Designing a minibinder for a Myroides protein

The target is the mannosyl-glycoprotein endo-beta-N-acetylglucosamidase-like domain-containing protein from Myroides.

Target sequence: MAFIAFEELDKYLDNASNYISERWADAKTVQDLFGMDLRILLTVSAVETGWGKFVKHNNYFGIKYAKNMEKQLITTTEYLSTPNAKFPEIISMTKVGDKYKYVVKDYFSVYPTPYDSFKGYYQFLSDNPRYKTALEYKNDPIRFFEEVAKAGYATAPNYASTLKQVFNSVNKRLP

Starting binder: EETALELLRRARDPEEVRRFFEEHGFEVTVRPAPSDNPDLRLFILELRRDGRRLTLHEFFPRR

In silico complex, binder last:
Amino acid sequence: MAFIAFEELDKYLDNASNYISERWADAKTVQDLFGMDLRILLTVSAVETGWGKFVKHNNYFGIKYAKNMEKQLITTTEYLSTPNAKFPEIISMTKVGDKYKYVVKDYFSVYPTPYDSFKGYYQFLSDNPRYKTALEYKNDPIRFFEEVAKAGYATAPNYASTLKQVFNSVNKRLP
Amino acid sequence: EETALELLRRARDPEEVRRFFEEHGFEVTVRPAPSDNPDLRLFILELRRDGRRLTLHEFFPRR
Repeated sequence: MAFIAFEELDKYLDNASNYISERWADAKTVQDLFGMDLRILLTVSAVETGWGKFVKHNNYFGIKYAKNMEKQLITTTEYLSTPNAKFPEIISMTKVGDKYKYVVKDYFSVYPTPYDSFKGYYQFLSDNPRYKTALEYKNDPIRFFEEVAKAGYATAPNYASTLKQVFNSVNKRLP
Repeated sequence: EETALELLRRARDPEEVRRFFEEHGFEVTVRPAPSDNPDLRLFILELRRDGRRLTLHEFFPRR
């Protein structure tokens, strides 16, 4: 019977540690250039892609179509309070409690490299005035998570608390 | 033989992860956690063995 040592798991054998190792240079470069704490970048991208497991077309931050960006239609799920939402394509709509579960195709940004996606996240926030307050905390991850959630970056009510939980995992595994 | 990292990367359900570690002598606690991505489910897994503990945050797709 094979045994798995805790040291293998704790040291470098989980999804979080693997993701941090793979994306460290991209996050570090954006931090060095723009002053955004790399832990913010690793945390948000981890939540959006499941430690990179589910990333599509290098879109690590789940940024939907922005002007003058290459884009693709991608199947995604949305939970909305209206049955009348418009999307490029609606595959199905099902009532679930007080909400409507939409399975749709929607436009998402496509990036040539993971670095372009990490830089693109900073640029997206910088280009949109509603994130001005969040960016004032670009070197304070906990405050950044609170402010970016208040600004409505994601519709989930627990976005800030999810980011804080995952941030603890990132913080424990830094090189 | 499949490594823990190989299992963690391919698993699509938290019970697959629980089963793997229990077969390797771990006591495993699995609980859901809030997540903002509608295509993903977040679970917190606590692995315990020999008086030691490791906590994982793992994401799985919705069905």

Every structure and outcome here comes from computation, not from a laboratory measurement.

With the starting binder as the template, what does the replacement R9N in its first helix do?

Result: The modelled interaction gets weaker. Binder Arg9 only grazes target Asn15, Asn18 and Lys53, and the Asn9 variant cannot be placed reliably, so the contacts leave the loss unexplained.

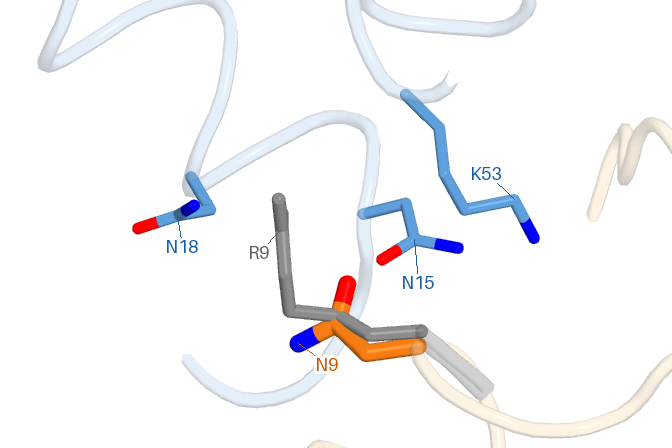
R9N beside target Asn15, Asn18 and Lys53, with the old side chain gray, the new one orange and target residues blue. Throughout, dashed lines are the polar contacts of just the one model drawn; some don't hold up in repeat predictions, and the text doesn't count them.

How does L40M, in the binder's second strand, fare?

Result: It scores about level with the template and is not kept. Leucine rests against target Phe54, while flexible methionine also reaches Glu48, Thr49 and Gly50. Lost hydrogen bonds from the binder backbone to target Lys53 and Thr162 may offset that gain.

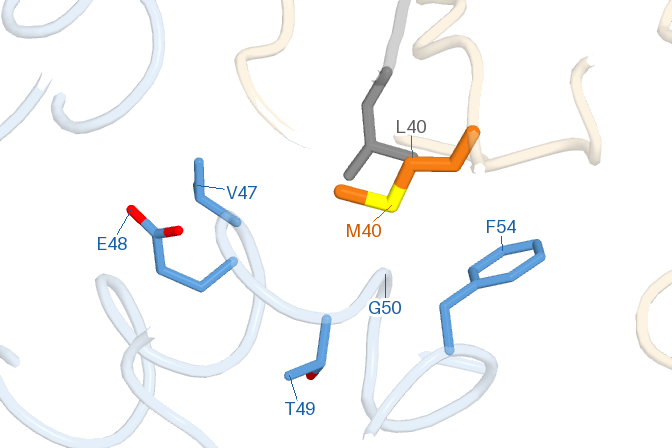
L40M beside target Glu48, Thr49, Gly50 and Phe54.

What happens with P34N+R49E+F59S?

Result: This variant is predicted to bind far more weakly, and its placement is uncertain. In the template, loop residue Pro34 meets target Asn158 and Thr162, binder Arg49 hydrogen-bonds to the target's Ile4 backbone, and binder Phe59, in the third strand, lies against target Val47, Gly50 and Trp51. Losing that aromatic ring is plausibly costly, but no replacement is isolated.

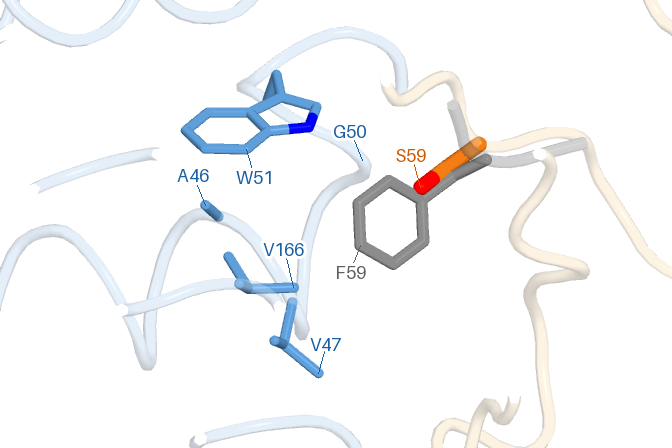
F59S beside target Val47, Gly50 and Trp51.

And L8R+D36K+E58D?

Result: The combination is predicted to impair binding, with no dependable bound arrangement. It alters binder Leu8, which touches target Asp14; binder Asp36, against target Val47 and Tyr159; and binder Glu58, hydrogen-bonded to target Asn15. Any of these changes could be responsible.

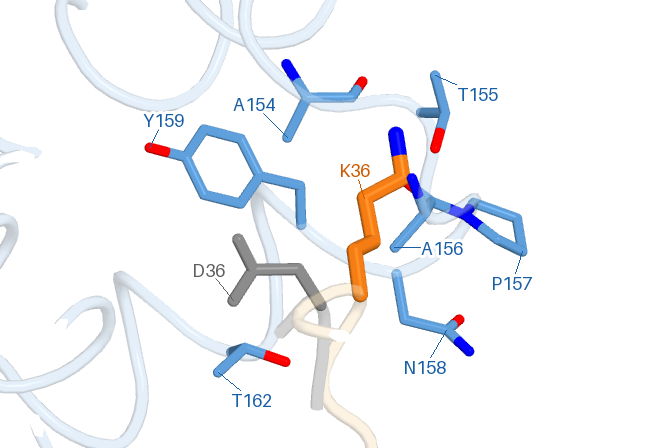
D36K, with the variant laid onto the template's pose, near target Ala156, Tyr159 and Thr162.

What does F20L do in the binder's second helix?

Result: The variant scores below the template. Both side chains contact target Ile4. The smaller leucine may cover it less well, though the contacts show no clear cause.

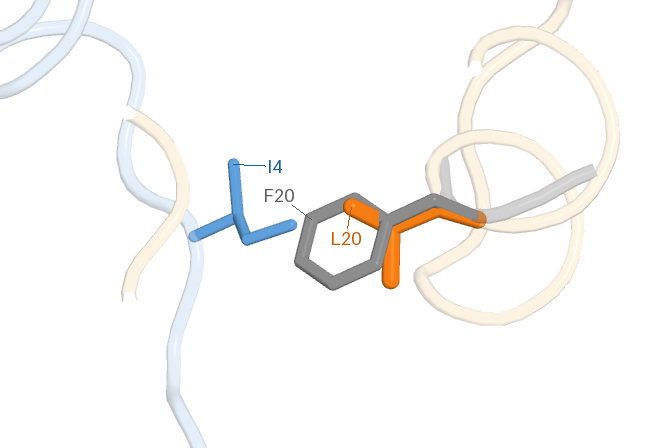
F20L beside target Ile4.

How does the complex respond to R52D in the third strand?

Result: The replacement is predicted to destabilize it. Aspartate still touches target Phe6 but gives up arginine's salt bridge to target Glu7. That loss, or the shorter reach, may account for the drop.

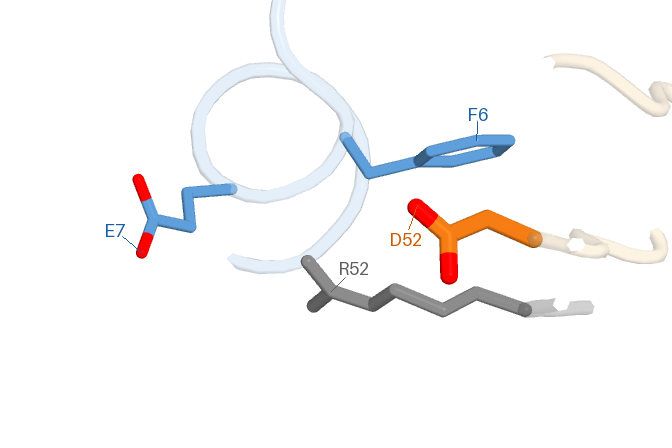
R52D beside target Phe6 and Glu7.

What about H57F, farther along that strand?

Result: Predicted binding weakens. The backbone hydrogen bond to target Trp51 survives, and phenylalanine contacts target Gln165 and Ser169. Its nonpolar ring cannot reproduce histidine's hydrogen bond to that serine, which may matter. Binder Asp39 also loses its bonds to target Thr76 and Thr77.

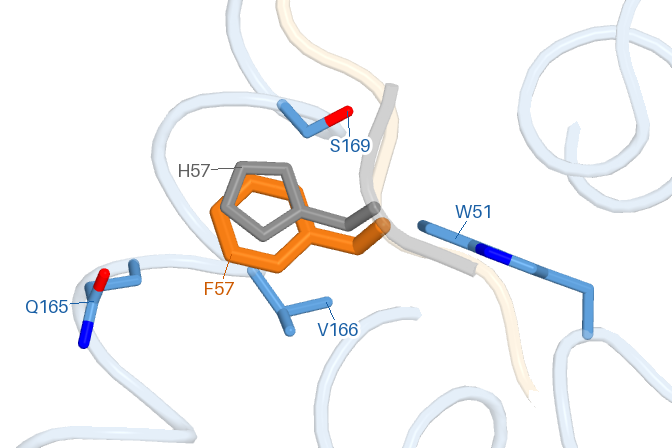
H57F beside target Trp51, Gln165 and Ser169.

Where does R9Q+S35A+R52E land?

Result: It scores above the template and takes its place. Binder Gln9 hydrogen-bonds to target Asn15, which arginine only brushed. Binder Ala35, like the serine before it, hardly meets the target. Binder Glu52 stays against target Phe6 without the salt bridge to Glu7, so that bridge is dispensable in this combination. No single replacement can take the credit.

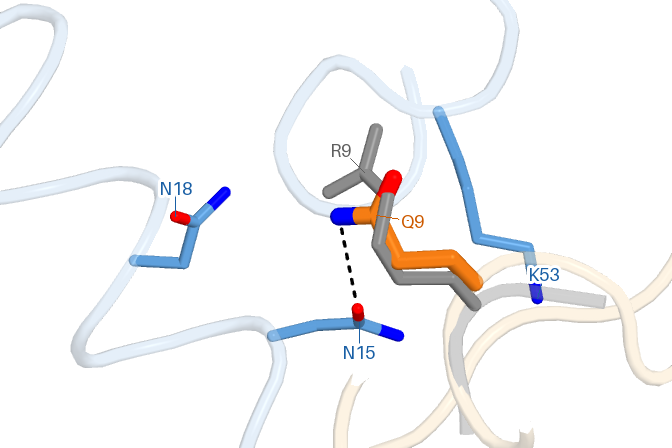
R9Q beside target Asn15, Asn18 and Lys53.

What follows from D36G, in a binder loop?

Result: The modelled interaction gets much stronger, and this variant becomes the template. Aspartate lay against target Val47 and Tyr159, close to the likewise negative Glu48. Glycine makes only glancing contact, but probably relieves the repulsion and frees the loop. Elsewhere, binder Ala4 gains a backbone hydrogen bond with target Lys11, and binder His24 and Phe26 meet target Tyr12.

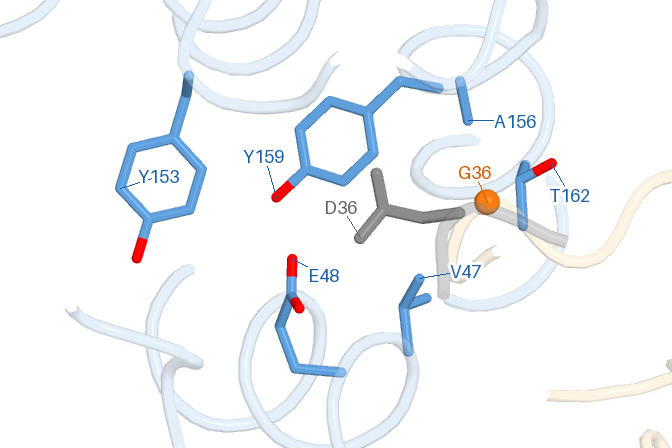
D36G beside target Val47, Glu48 and Tyr159.

What does the added hydroxyl of F59Y do?

Result: It is predicted to impair binding. Tyrosine keeps phenylalanine's contacts with target Gly50 and Trp51 but loses Val47, suggesting that this patch prefers a wholly nonpolar ring.

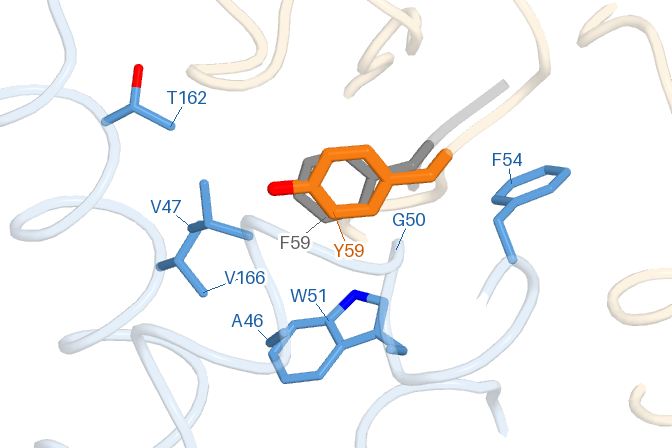
F59Y beside target Val47, Gly50 and Trp51.

How does L42R, in the second strand, compare?

Result: The variant is predicted to bind more tightly and is carried forward as the template. Leucine only skims target Thr162, whereas arginine hydrogen-bonds to target Gln165. Its length and polar tip appear to suit the polar side of this target helix.

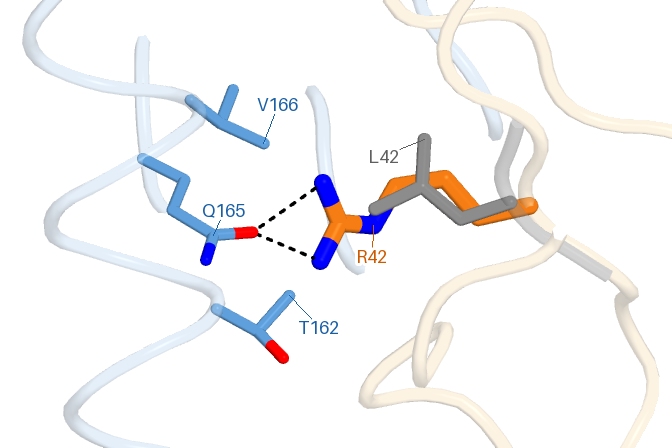
L42R beside target Thr162, Gln165 and Val166.

What comes of A4R in the first helix?

Result: Predicted binding is essentially unchanged, and alanine stays. Arginine keeps the contact with target Tyr12 and adds Asp10, but backbone hydrogen bonds to target Lys11 and Leu13 disappear, perhaps cancelling the benefit.

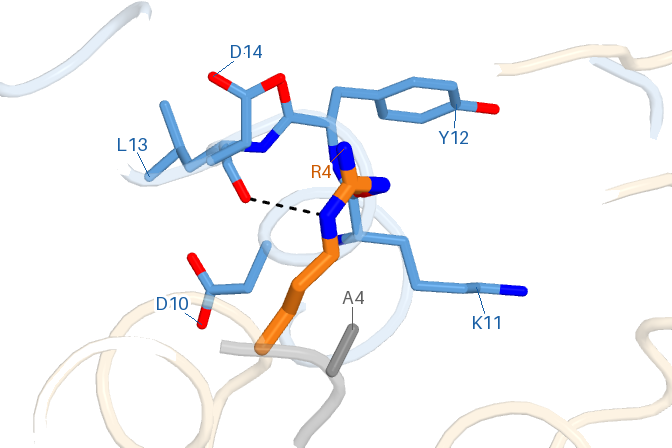
A4R beside target Asp10, Lys11, Tyr12 and Leu13.

What is the effect of L5K+L8P+H24R, across both helices?

Result: The modelled interaction gets much weaker. Binder Leu5 held target Leu13 and Asn18, while lysine finds no lasting partner. Binder Pro8 touches target Leu13 instead of Asp14 and lacks leucine's backbone bonds to target Asn15 and Lys53. Binder Arg24 meets target Ile4, whereas histidine grazed Lys11. Proline may distort the first helix, but its share cannot be separated from the others.

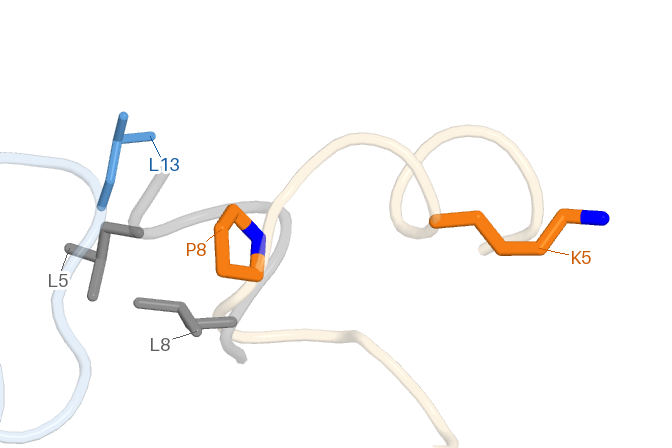
L8P and L5K near target Leu13, with the old binder laid onto the new pose.

How does H57Q turn out?

Result: It scores about the same as the template, which keeps histidine. Glutamine preserves the backbone bond to target Trp51. Where histidine now leans on target Gln165, glutamine hydrogen-bonds to that residue's backbone and to Ser169, and touches Val166. Together with H57F, this suggests a preference for side chains able to hydrogen-bond.

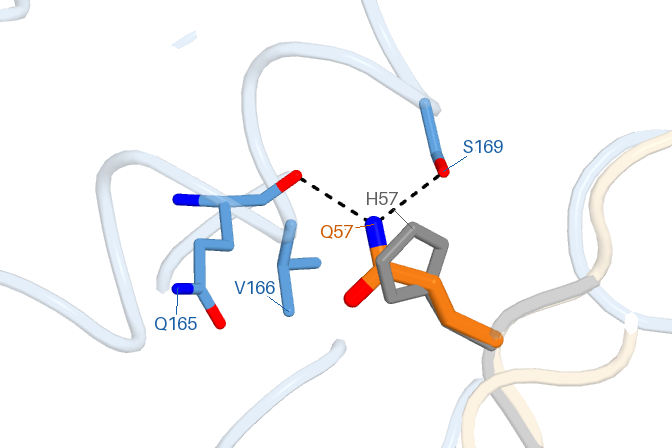
H57Q near target Gln165, Val166 and Ser169, with the old binder laid onto the new pose.

What happens when Q9E turns an amide into an acid?

Result: The variant is predicted to bind more weakly. In this setting, both side chains only brush target Asn15, Asn18 and Lys53, so the contacts do not explain the difference.

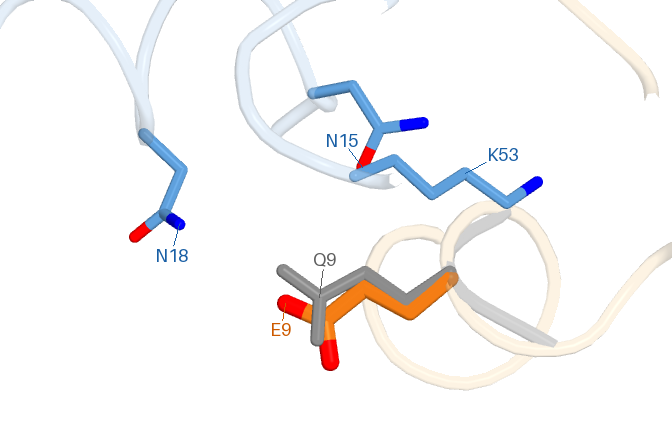
Q9E near target Asn15, Asn18 and Lys53, with the old binder laid onto the new pose.

And L56K, in the third strand?

Result: It is predicted to destabilize the complex severely, leaving no trustworthy placement. Binder Leu56 rests against target Asp14, so lysine might look like a natural partner. The outcome suggests that leucine's nonpolar packing, at the interface or within the binder, matters more than a possible salt bridge.

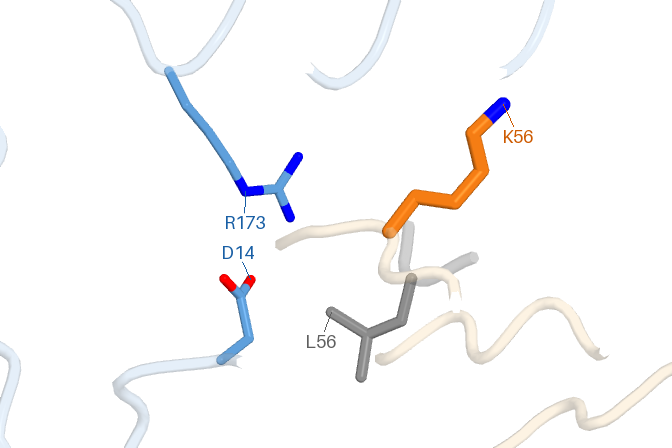
L56K, with the variant laid onto the template's pose, near target Asp14 and Arg173.

What does R49V do in the second strand?

Result: The modelled interaction holds about steady, and the template is retained. Binder Arg49 hydrogen-bonds to target Tyr12, while valine makes no consistent contact, so that bond seems to contribute little.

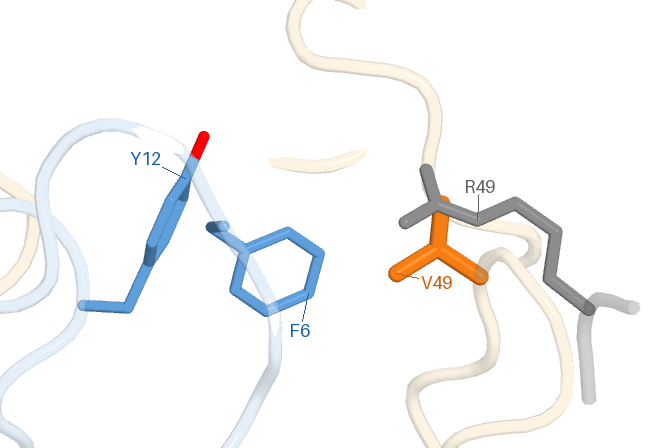
R49V beside target Phe6 and Tyr12.

The best design carries R9Q+S35A+D36G+L42R+R52E and is predicted to bind far more tightly than the starting binder, with a confidently modelled interface.

Final sequence: EETALELLQRARDPEEVRRFFEEHGFEVTVRPAPAGNPDLRRFILELRRDGERLTLHEFFPRR

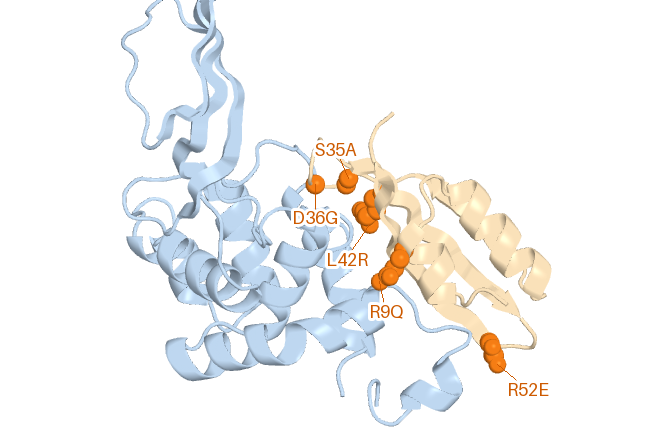
The whole final complex, with the target pale blue, the binder pale orange and side chains that differ from the start as orange spheres.

So what does this target want from a binder? The predictions favor nonpolar side chains on the binder's first helix and third strand: Leu5 against target Leu13, Leu8 and Leu56 against target Asp14, and Phe59 over target Val47, Gly50 and Trp51. Backbone hydrogen bonds accompany this packing in both segments, although the two helix leucines were changed only in combinations.

Around that core, the predictions favor a long hydrogen-bond donor at binder position 42 to reach target Gln165, histidine or glutamine at binder position 57, and glutamine over glutamate at position 9. The largest gain from a single replacement comes with glycine in place of aspartate at binder position 36, near target Glu48. They disfavor lysine at binder position 56, tyrosine at 59, phenylalanine at 57 and, in the starting design, asparagine at 9, leucine at 20 and aspartate at 52.